# Side-chain changes in a nanobody directed at a hemerythrin-like protein

The target was a hemerythrin-like metal-binding protein from Maridesulfovibrio.

Target sequence: MTKINPHDPLHTGIGIIDSQHQMFFTLLKKIKDHNFKQNPDGLSDIIDELHLYTLFHFETEEKLLEEYNAPEIEKHKKMHAMMADKIEEYRLHIMTDSCILTEEISIFLENWLVDHIQNTDIKAFASI

Starting nanobody, numbered sequentially along the chain: EVQLVESGGGLVRAGGSLRLSCAASLRISSSSIDAFGWFRQDPGKEREFVAAIWLGDGITSYPDSVKGRFTISKDNARNAVYLQMNNLKPEDTAVYYCAVYDKNPGGGSSRIYWGQGTQVTVSS

Folding the sequences together gives this model.
Amino acid sequence: MTKINPHDPLHTGIGIIDSQHQMFFTLLKKIKDHNFKQNPDGLSDIIDELHLYTLFHFETEEKLLEEYNAPEIEKHKKMHAMMADKIEEYRLHIMTDSCILTEEISIFLENWLVDHIQNTDIKAFASI
Amino acid sequence: EVQLVESGGGLVRAGGSLRLSCAASLRISSSSIDAFGWFRQDPGKEREFVAAIWLGDGITSYPDSVKGRFTISKDNARNAVYLQMNNLKPEDTAVYYCAVYDKNPGGGSSRIYWGQGTQVTVSS
């Protein structure tokens, strides 16, 4: 699967993966747009959703790549594990009321996701 | 190795209540299990988060769509998780999946385990 939609540089060509990536971006937008002053408890709900959805997404992706014996699958899984740990770290910061980090969290996670999709996911799925 | 079996789904009229149960297999290690959760899925859509309970601090989380109506709870003695659903609406109709977040299964990467799902149908 070497084809990429020329109007979507983040498109892997695998429908379920592309749909899950869109949900991930939707959750990141919810974090970025969250008004902590009006709803301080709502941010922790969004972060918990992001955390569990991330694990769901990584498992889906890894199972597909394993099923087709994708090269460098262990390196790919390690990248996922490091990001899952980072999201858990942010969850703990939110629980301690560190609201000034929300924009930084959103920007960091979005940049990571874009880079991971472009430089790792697309290549991995093209090789199978 | 974790197996999850959901029960308690069914048909209910709008405004009614249901209580879902999720029984986990005897092989769950409590030392590596971080959270229990419920997700739901309409046909043709992605799974949607519904509730979570974190084992370390007992904190619960819900999206706005169910907050105040749904309550997640756990029973450590029975190794089970429950979802109490009150004031049900037709838009709550879905297959409900129990989930377990295992941070370090067998020393490996974090993993989420799913049950087979139980159908909830809310008629107007």

Every structure and effect described here was computed, and none rests on a binding measurement.

## Trial 1. Position 112

The first change was I to L at position 112 in CDR3, where the isoleucine packed against target L55 and F56. It was predicted to boost binding, and the variant became the parent, the design on which further changes were built. Leucine kept both contacts, while binder E46 and W114 gained hydrogen bonds to target Q20 and E59, and binder Y101 lost contact with target L52. The different branching may have let the nanobody settle better on this hydrophobic patch.

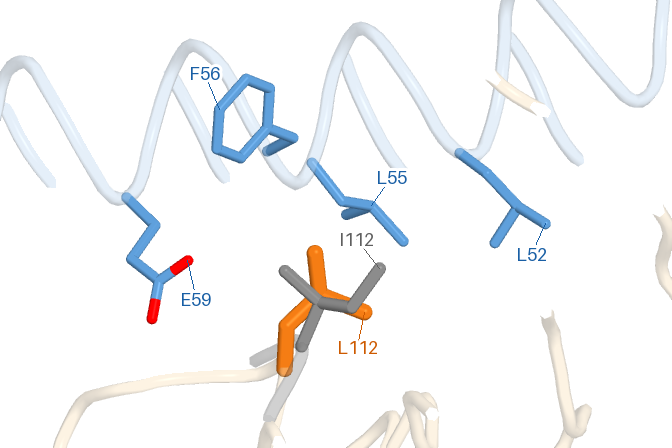
I to L at position 112 near target L52, L55, F56 and E59, with the old side chain gray, the new one orange and the target blue. In every panel, a dashed line is a polar contact in that particular model; the text follows the consensus of the predictions, so the two can differ.

## Trial 2. Position 109

The change S to L at position 109 replaced a CDR3 serine that had no lasting target contact. Predicted binding was essentially unchanged, so the parent stayed. Although binder E46 gained a hydrogen bond to target S19, the leucine itself found no partner.

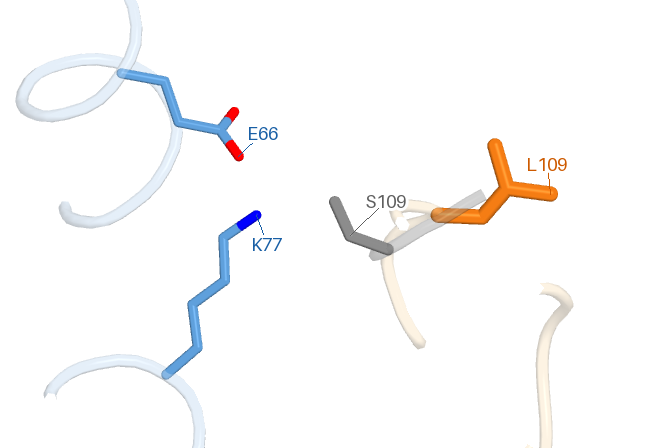
S to L at position 109, with target E66 and K77.

## Trial 3. Position 101

In CDR3, Y to W at position 101 enlarged a ring that lay against target H51 and L55. This was predicted to diminish binding greatly and was discarded. The complex could not be modelled with confidence, possibly because the space was too tight for an indole.

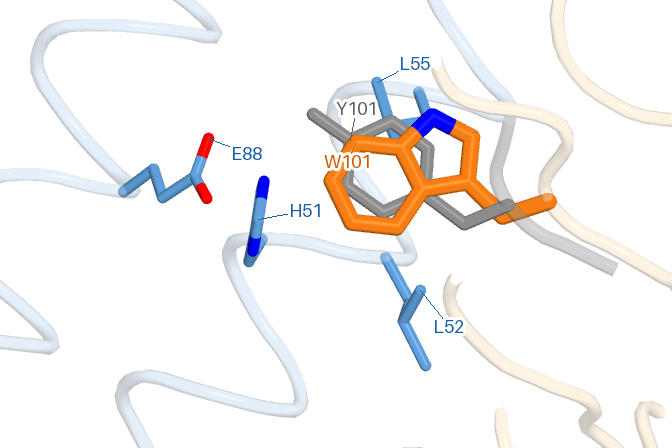
Y to W at position 101, with target H51, L52, L55 and E88.

## Trial 4. Position 54

W to V at position 54 removed a CDR2 tryptophan that hydrogen-bonded to target D48 and packed against D48, H51 and R91. The loss was predicted to diminish binding sharply, and the parent was kept. No reliable binding mode emerged. Valine offers neither a broad ring nor a side-chain hydrogen-bond donor, and either could have mattered.

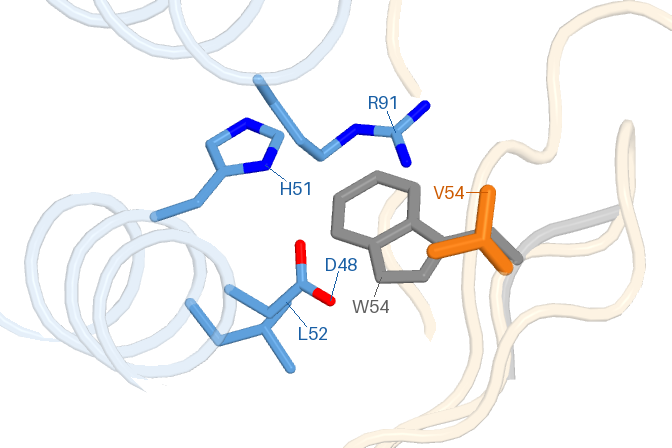
W to V at position 54, with target D48, H51, L52 and R91.

## Trial 5. Positions 52 and 59

Two CDR2 changes were combined, A to P at position 52 and I to L at position 59. The alanine grazed target L52, and the isoleucine rested on target M95. Together they were predicted to diminish binding greatly, and neither was retained. The nanobody had no dependable placement. Proline could have distorted the backbone, but the two effects could not be separated.

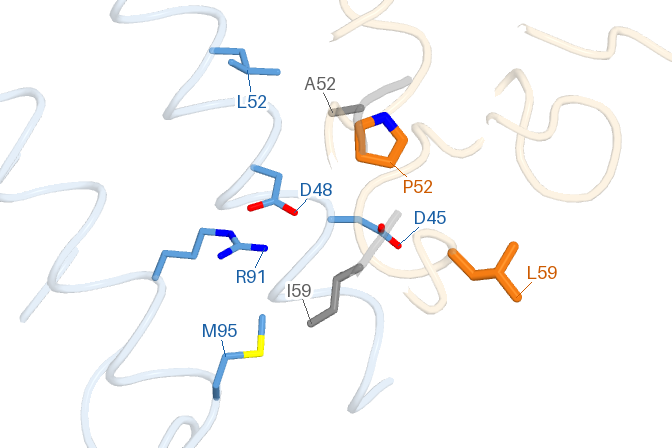
A to P at position 52 and I to L at position 59, laid onto the parent's pose, with target D45, D48, L52, R91 and M95.

## Trial 6. Position 59

Next came I to R at position 59, replacing the isoleucine on target M95. This was predicted to boost binding greatly, giving a new parent. Arginine preserved the M95 contact and added a salt bridge to target D48, while binder Y101 regained target L52. A long side chain with a charged tip can serve both a hydrophobic and an acidic neighbour, which apparently outweighed the nearby positive charge of target R91.

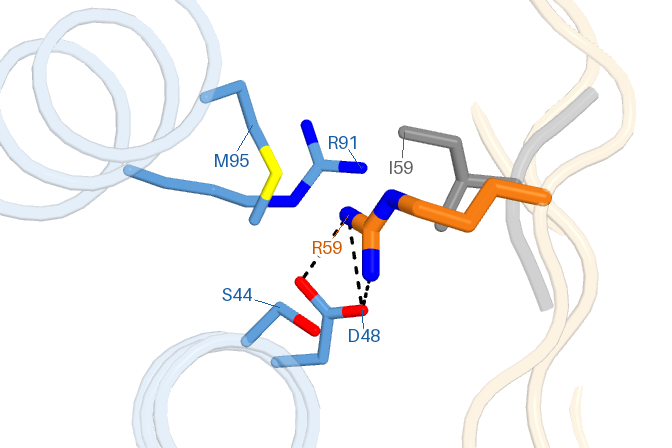
I to R at position 59, with target S44, D48, R91 and M95.

## Trial 7. Position 107

G to T at position 107 altered a CDR3 glycine with no steady hold on the target. Predicted binding stayed level, and the change was dropped. Threonine likewise made no lasting contact, probably because it lay away from the interface.

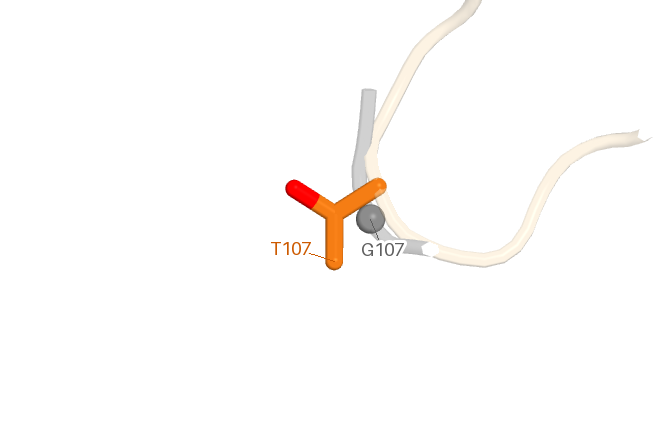
G to T at position 107, with no target residue close enough to draw.

## Trial 8. Positions 32 and 101

S to I at position 32 in CDR1 accompanied Y to H at position 101. The serine had no stable contact, whereas the tyrosine packed against target H51, L52 and L55 and hydrogen-bonded to E88. The pair was predicted to leave binding much as it was, and the parent remained. Isoleucine engaged nothing, histidine kept only target L52 and L55, and binder K103, S110 and R111 each lost a contact. The full tyrosine therefore seemed dispensable.

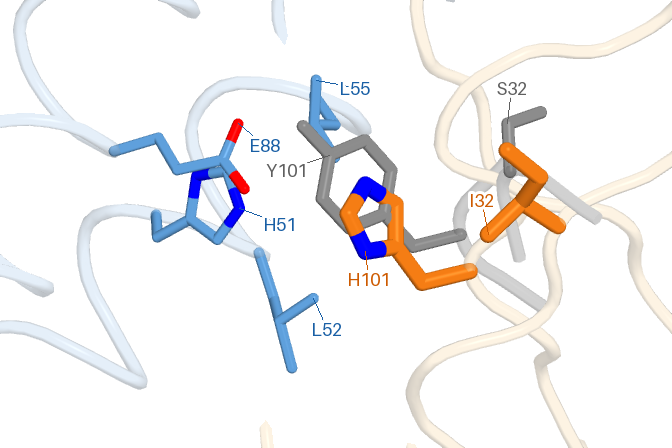
S to I at position 32 and Y to H at position 101, with target H51, L52, L55 and E88.

## Trial 9. Positions 59 and 103

R to I at position 59 was paired with K to T at position 103 in CDR3. The arginine contacted target D48 and M95, and the lysine packed against target E88 and formed a salt bridge with it. The combination was predicted to diminish binding severely and was rejected. No confident complex resulted. Two salt bridges to an acidic surface had been removed, and because the earlier parent with I59 had still found a pose, the change at 103 probably contributed.

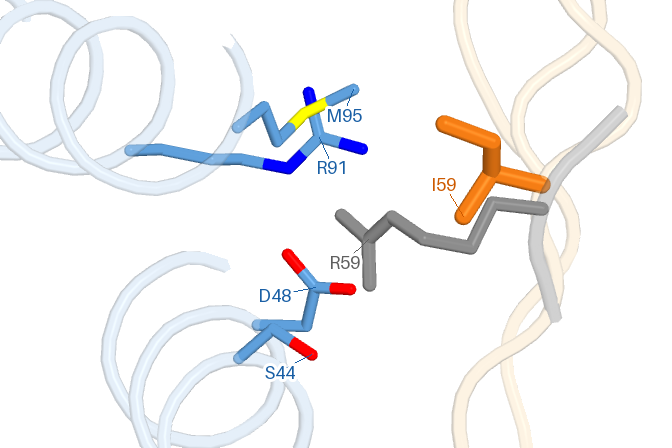
R to I at position 59, with target S44, D48, R91 and M95.

## Trial 10. Position 54

W to N at position 54 replaced the tryptophan that hydrogen-bonded to target D48 and now packed against D48, H51, L52 and R91. It was predicted to diminish binding greatly, so tryptophan stayed. The model gave no trustworthy arrangement. Asparagine can donate a hydrogen bond yet fared like valine, suggesting that the ring's reach and surface were needed.

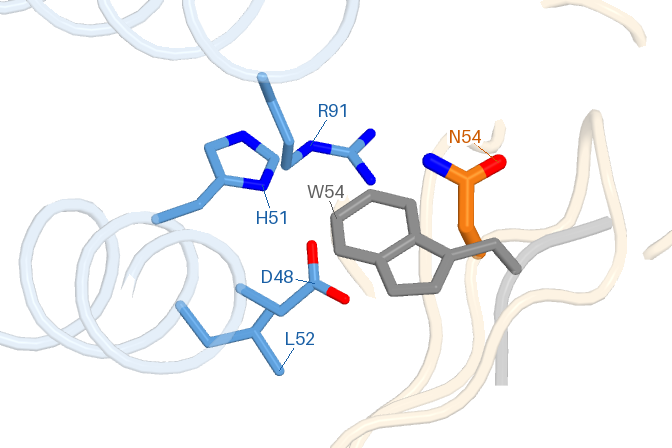
W to N at position 54, with target D48, H51, L52 and R91.

## Trial 11. Position 101

Y to D at position 101 exchanged the ring touching target H51, L52, L55 and E88 for a short acid. Predicted binding barely moved, and the parent was retained. Aspartate hydrogen-bonded to target H51 and packed against L55. Binder R111 gained a salt bridge to target E88, while binder K103 lost its packing there. Polar contacts may have compensated for the missing ring.

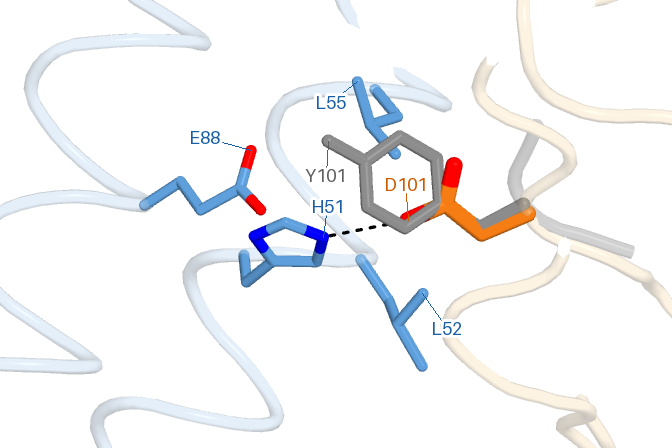
Y to D at position 101, with target H51, L52, L55 and E88.

## Trial 12. Position 61

In CDR2, S to E at position 61 replaced a serine that sat against target D48 and hydrogen-bonded to it. This was predicted to diminish binding markedly and was not kept. The nanobody could not be placed reliably. A larger, negative side chain would plausibly be both crowded and repelled among target D45, D48 and E49.

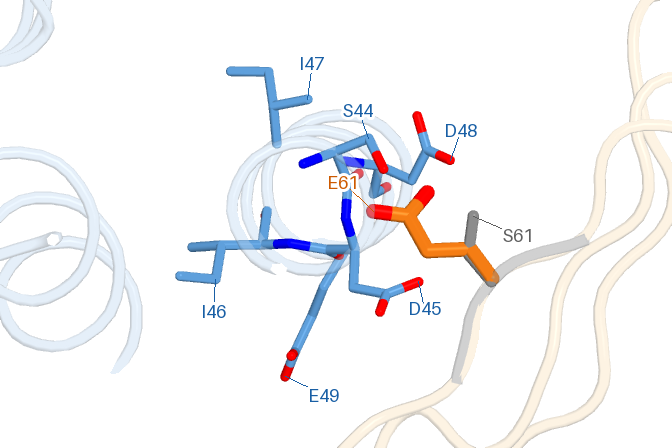
S to E at position 61, laid onto the parent's pose, with target S44, D45, I46, I47, D48 and E49.

## Trial 13. Position 110

S to T at position 110 added a methyl group to a CDR3 serine hydrogen-bonded to target E59. No appreciable effect on binding was predicted, and serine stayed. Threonine only brushed E59, suggesting that the hydrogen bond had contributed little.

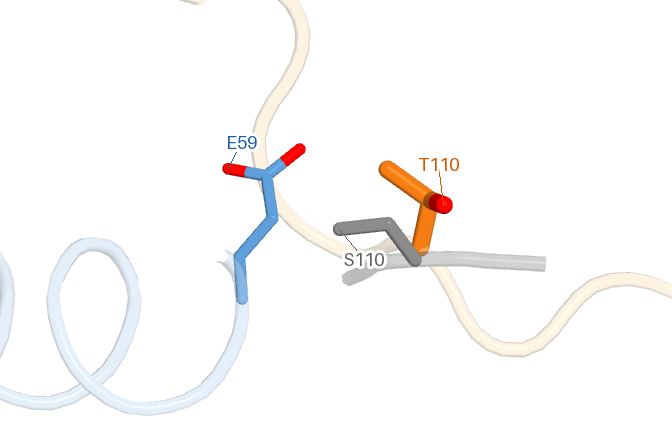
S to T at position 110, with target E59.

## Trial 14. Position 110

The serine bonded to target E59 was next changed from S to R at position 110. Binding was predicted to hold steady, leaving the parent in place. Arginine packed against target L55 and A84, hydrogen-bonded to the A81 backbone and formed a salt bridge with D85. However, binder R111 lost its own contacts with L55 and D85, and binder E46 lost its bond to target Q20. One arginine seemed largely to have taken over from the other.

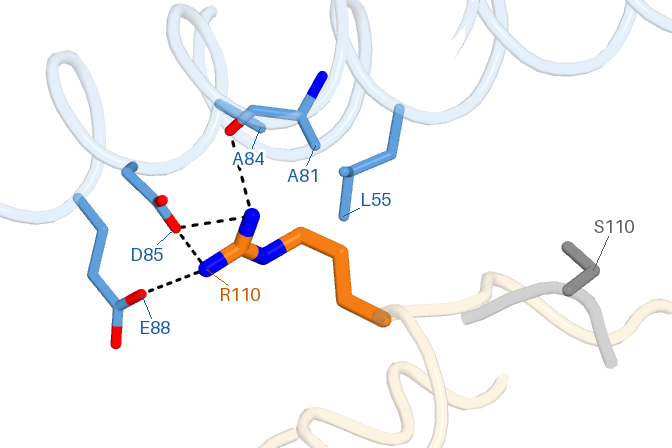
S to R at position 110, with the old binder laid onto the new pose beside target L55, A81, A84, D85 and E88.

## Trial 15. Positions 52 and 101

A to L at position 52 was combined with Y to H at position 101. The alanine scarcely reached target L52, while the tyrosine contacted target H51, L52, L55 and E88. The pair was predicted to boost binding and became the parent.

The new leucine packed against target D48 and L52, and the histidine hydrogen-bonded to target H51. Binder S61 and S109 gained hydrogen bonds to target D45 and D85, and binder S110 met target L55. Binder W54 gave up target H51 and L52, and binder K103 no longer packed against E88. Leucine may have filled space left by alanine, but it was never tried alone, so the gain belonged to the pair.

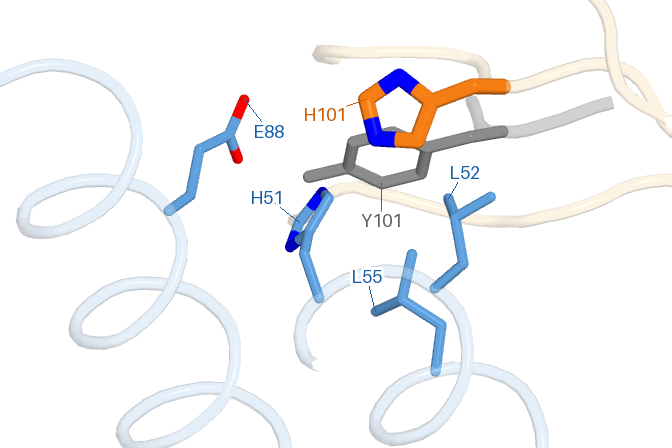
Y to H at position 101, with target H51, L52, L55 and E88.

## Trial 16. Positions 35 and 110

A to I at position 35 in CDR1 came with S to Y at position 110. The alanine had no persistent contact, and the serine now touched target L55 and hydrogen-bonded to E88. These changes were predicted to diminish binding greatly and were set aside. Isoleucine only skimmed target H51, L52 and L55, as tyrosine did L55 and F58. Binder W54 and R59 gained contacts, but the hydrogen bonds to target H51 and D85 disappeared. The added bulk may have shifted the interface, though this trial alone could not show which change was responsible.

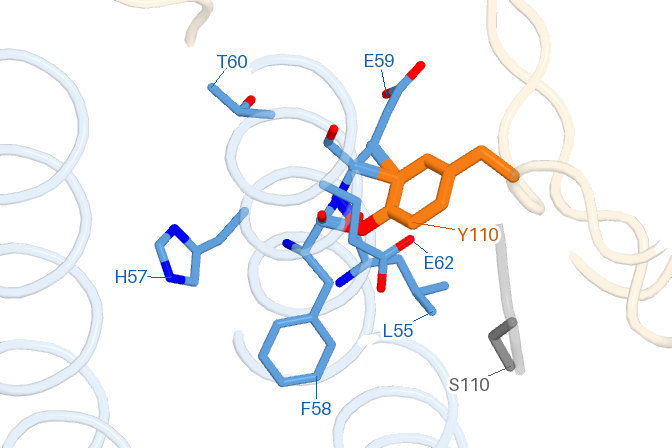
S to Y at position 110, with the old binder laid onto the new pose beside target L55, H57, F58, E59, T60 and E62.

## Trial 17. Position 110

S to Y at position 110 was then made alone, replacing the serine at target L55 and E88. Predicted binding was about the same, and the parent stood. Tyrosine packed against target H51, L55, A84, D85 and E88, while binder S109 lost its bond to D85. As with arginine, new contacts seemed to be traded for old ones.

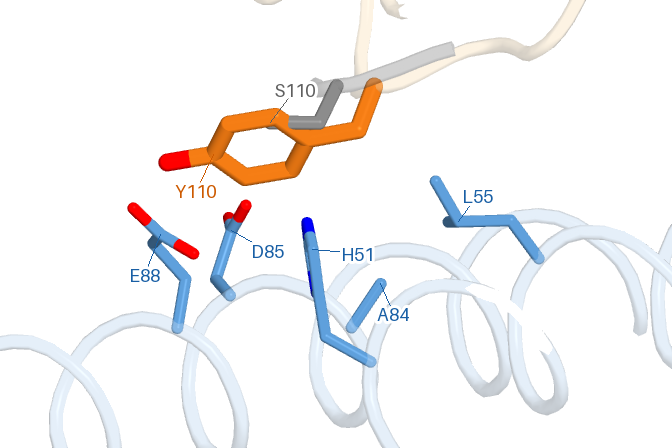
S to Y at position 110, with target H51, L55, A84, D85 and E88.

## Trial 18. Position 35

A to I at position 35 was also made alone, at the alanine that lacked a steady contact. It was predicted to diminish binding greatly and was discarded, and it probably accounted for the loss in trial 16. Isoleucine again barely met target H51, L52 and L55. Binder D57 gained a salt bridge to target R91, but the hydrogen bonds from binder H101 to H51 and from binder S109 to D85 were lost. The branched side chain may have displaced its CDR3 neighbours while gaining little itself.

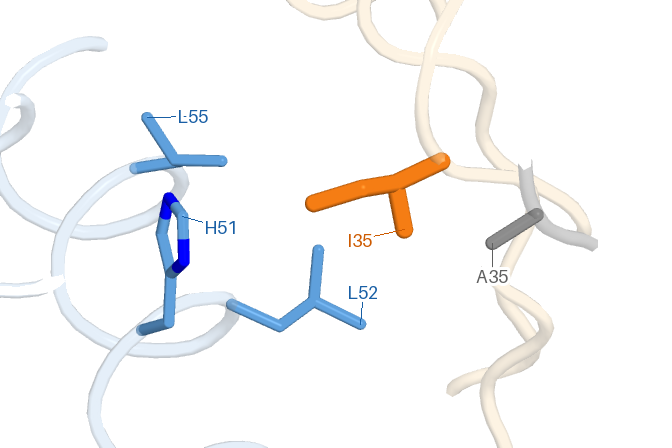
A to I at position 35, with target H51, L52 and L55.

## The resulting design and the target's preferences

The best design came from trial 15 and carried L52, R59, H101 and L112. Relative to the start, these changes were predicted to boost binding greatly, although the modelled interface was only moderately confident.

Final nanobody: EVQLVESGGGLVRAGGSLRLSCAASLRISSSSIDAFGWFRQDPGKEREFVALIWLGDGRTSYPDSVKGRFTISKDNARNAVYLQMNNLKPEDTAVYYCAVHDKNPGGGSSRLYWGQGTQVTVSS

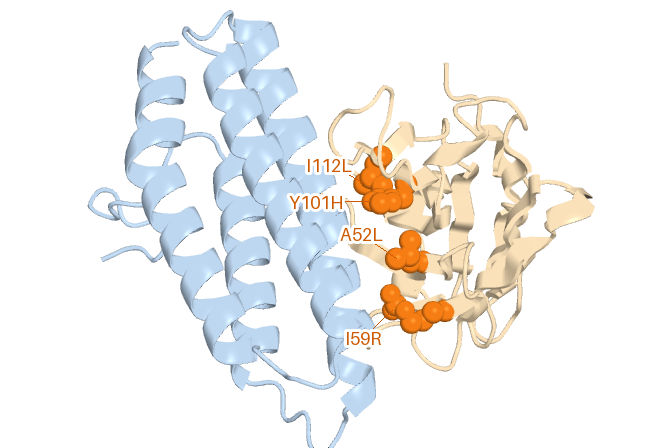
The final complex, with the target pale blue, the binder pale orange and the side chains that differ from the start as orange spheres.

The predictions favored hydrophobic cover for target L52, L55 and F56, supplied by leucines at binder positions 52 and 112 and by framework F39, F49, W114 and the long side chain of R47. Around target D45 and D48, they favored hydrogen-bond donors and positive charge: tryptophan at 54, arginine at 59, a small serine at 61 and the framework lysine at 67. Position 101 accepted tyrosine or a smaller polar residue able to reach target H51, and lysine at 103 appeared worth keeping. The changes tried at 107, 109 and 110 brought no predicted gain, even when they added contacts.

The predictions argued against shrinking binder W54, placing an acid at 61, and adding bulk at 35 or 101. Proline at 52 also remained suspect, although it was tried only alongside another change.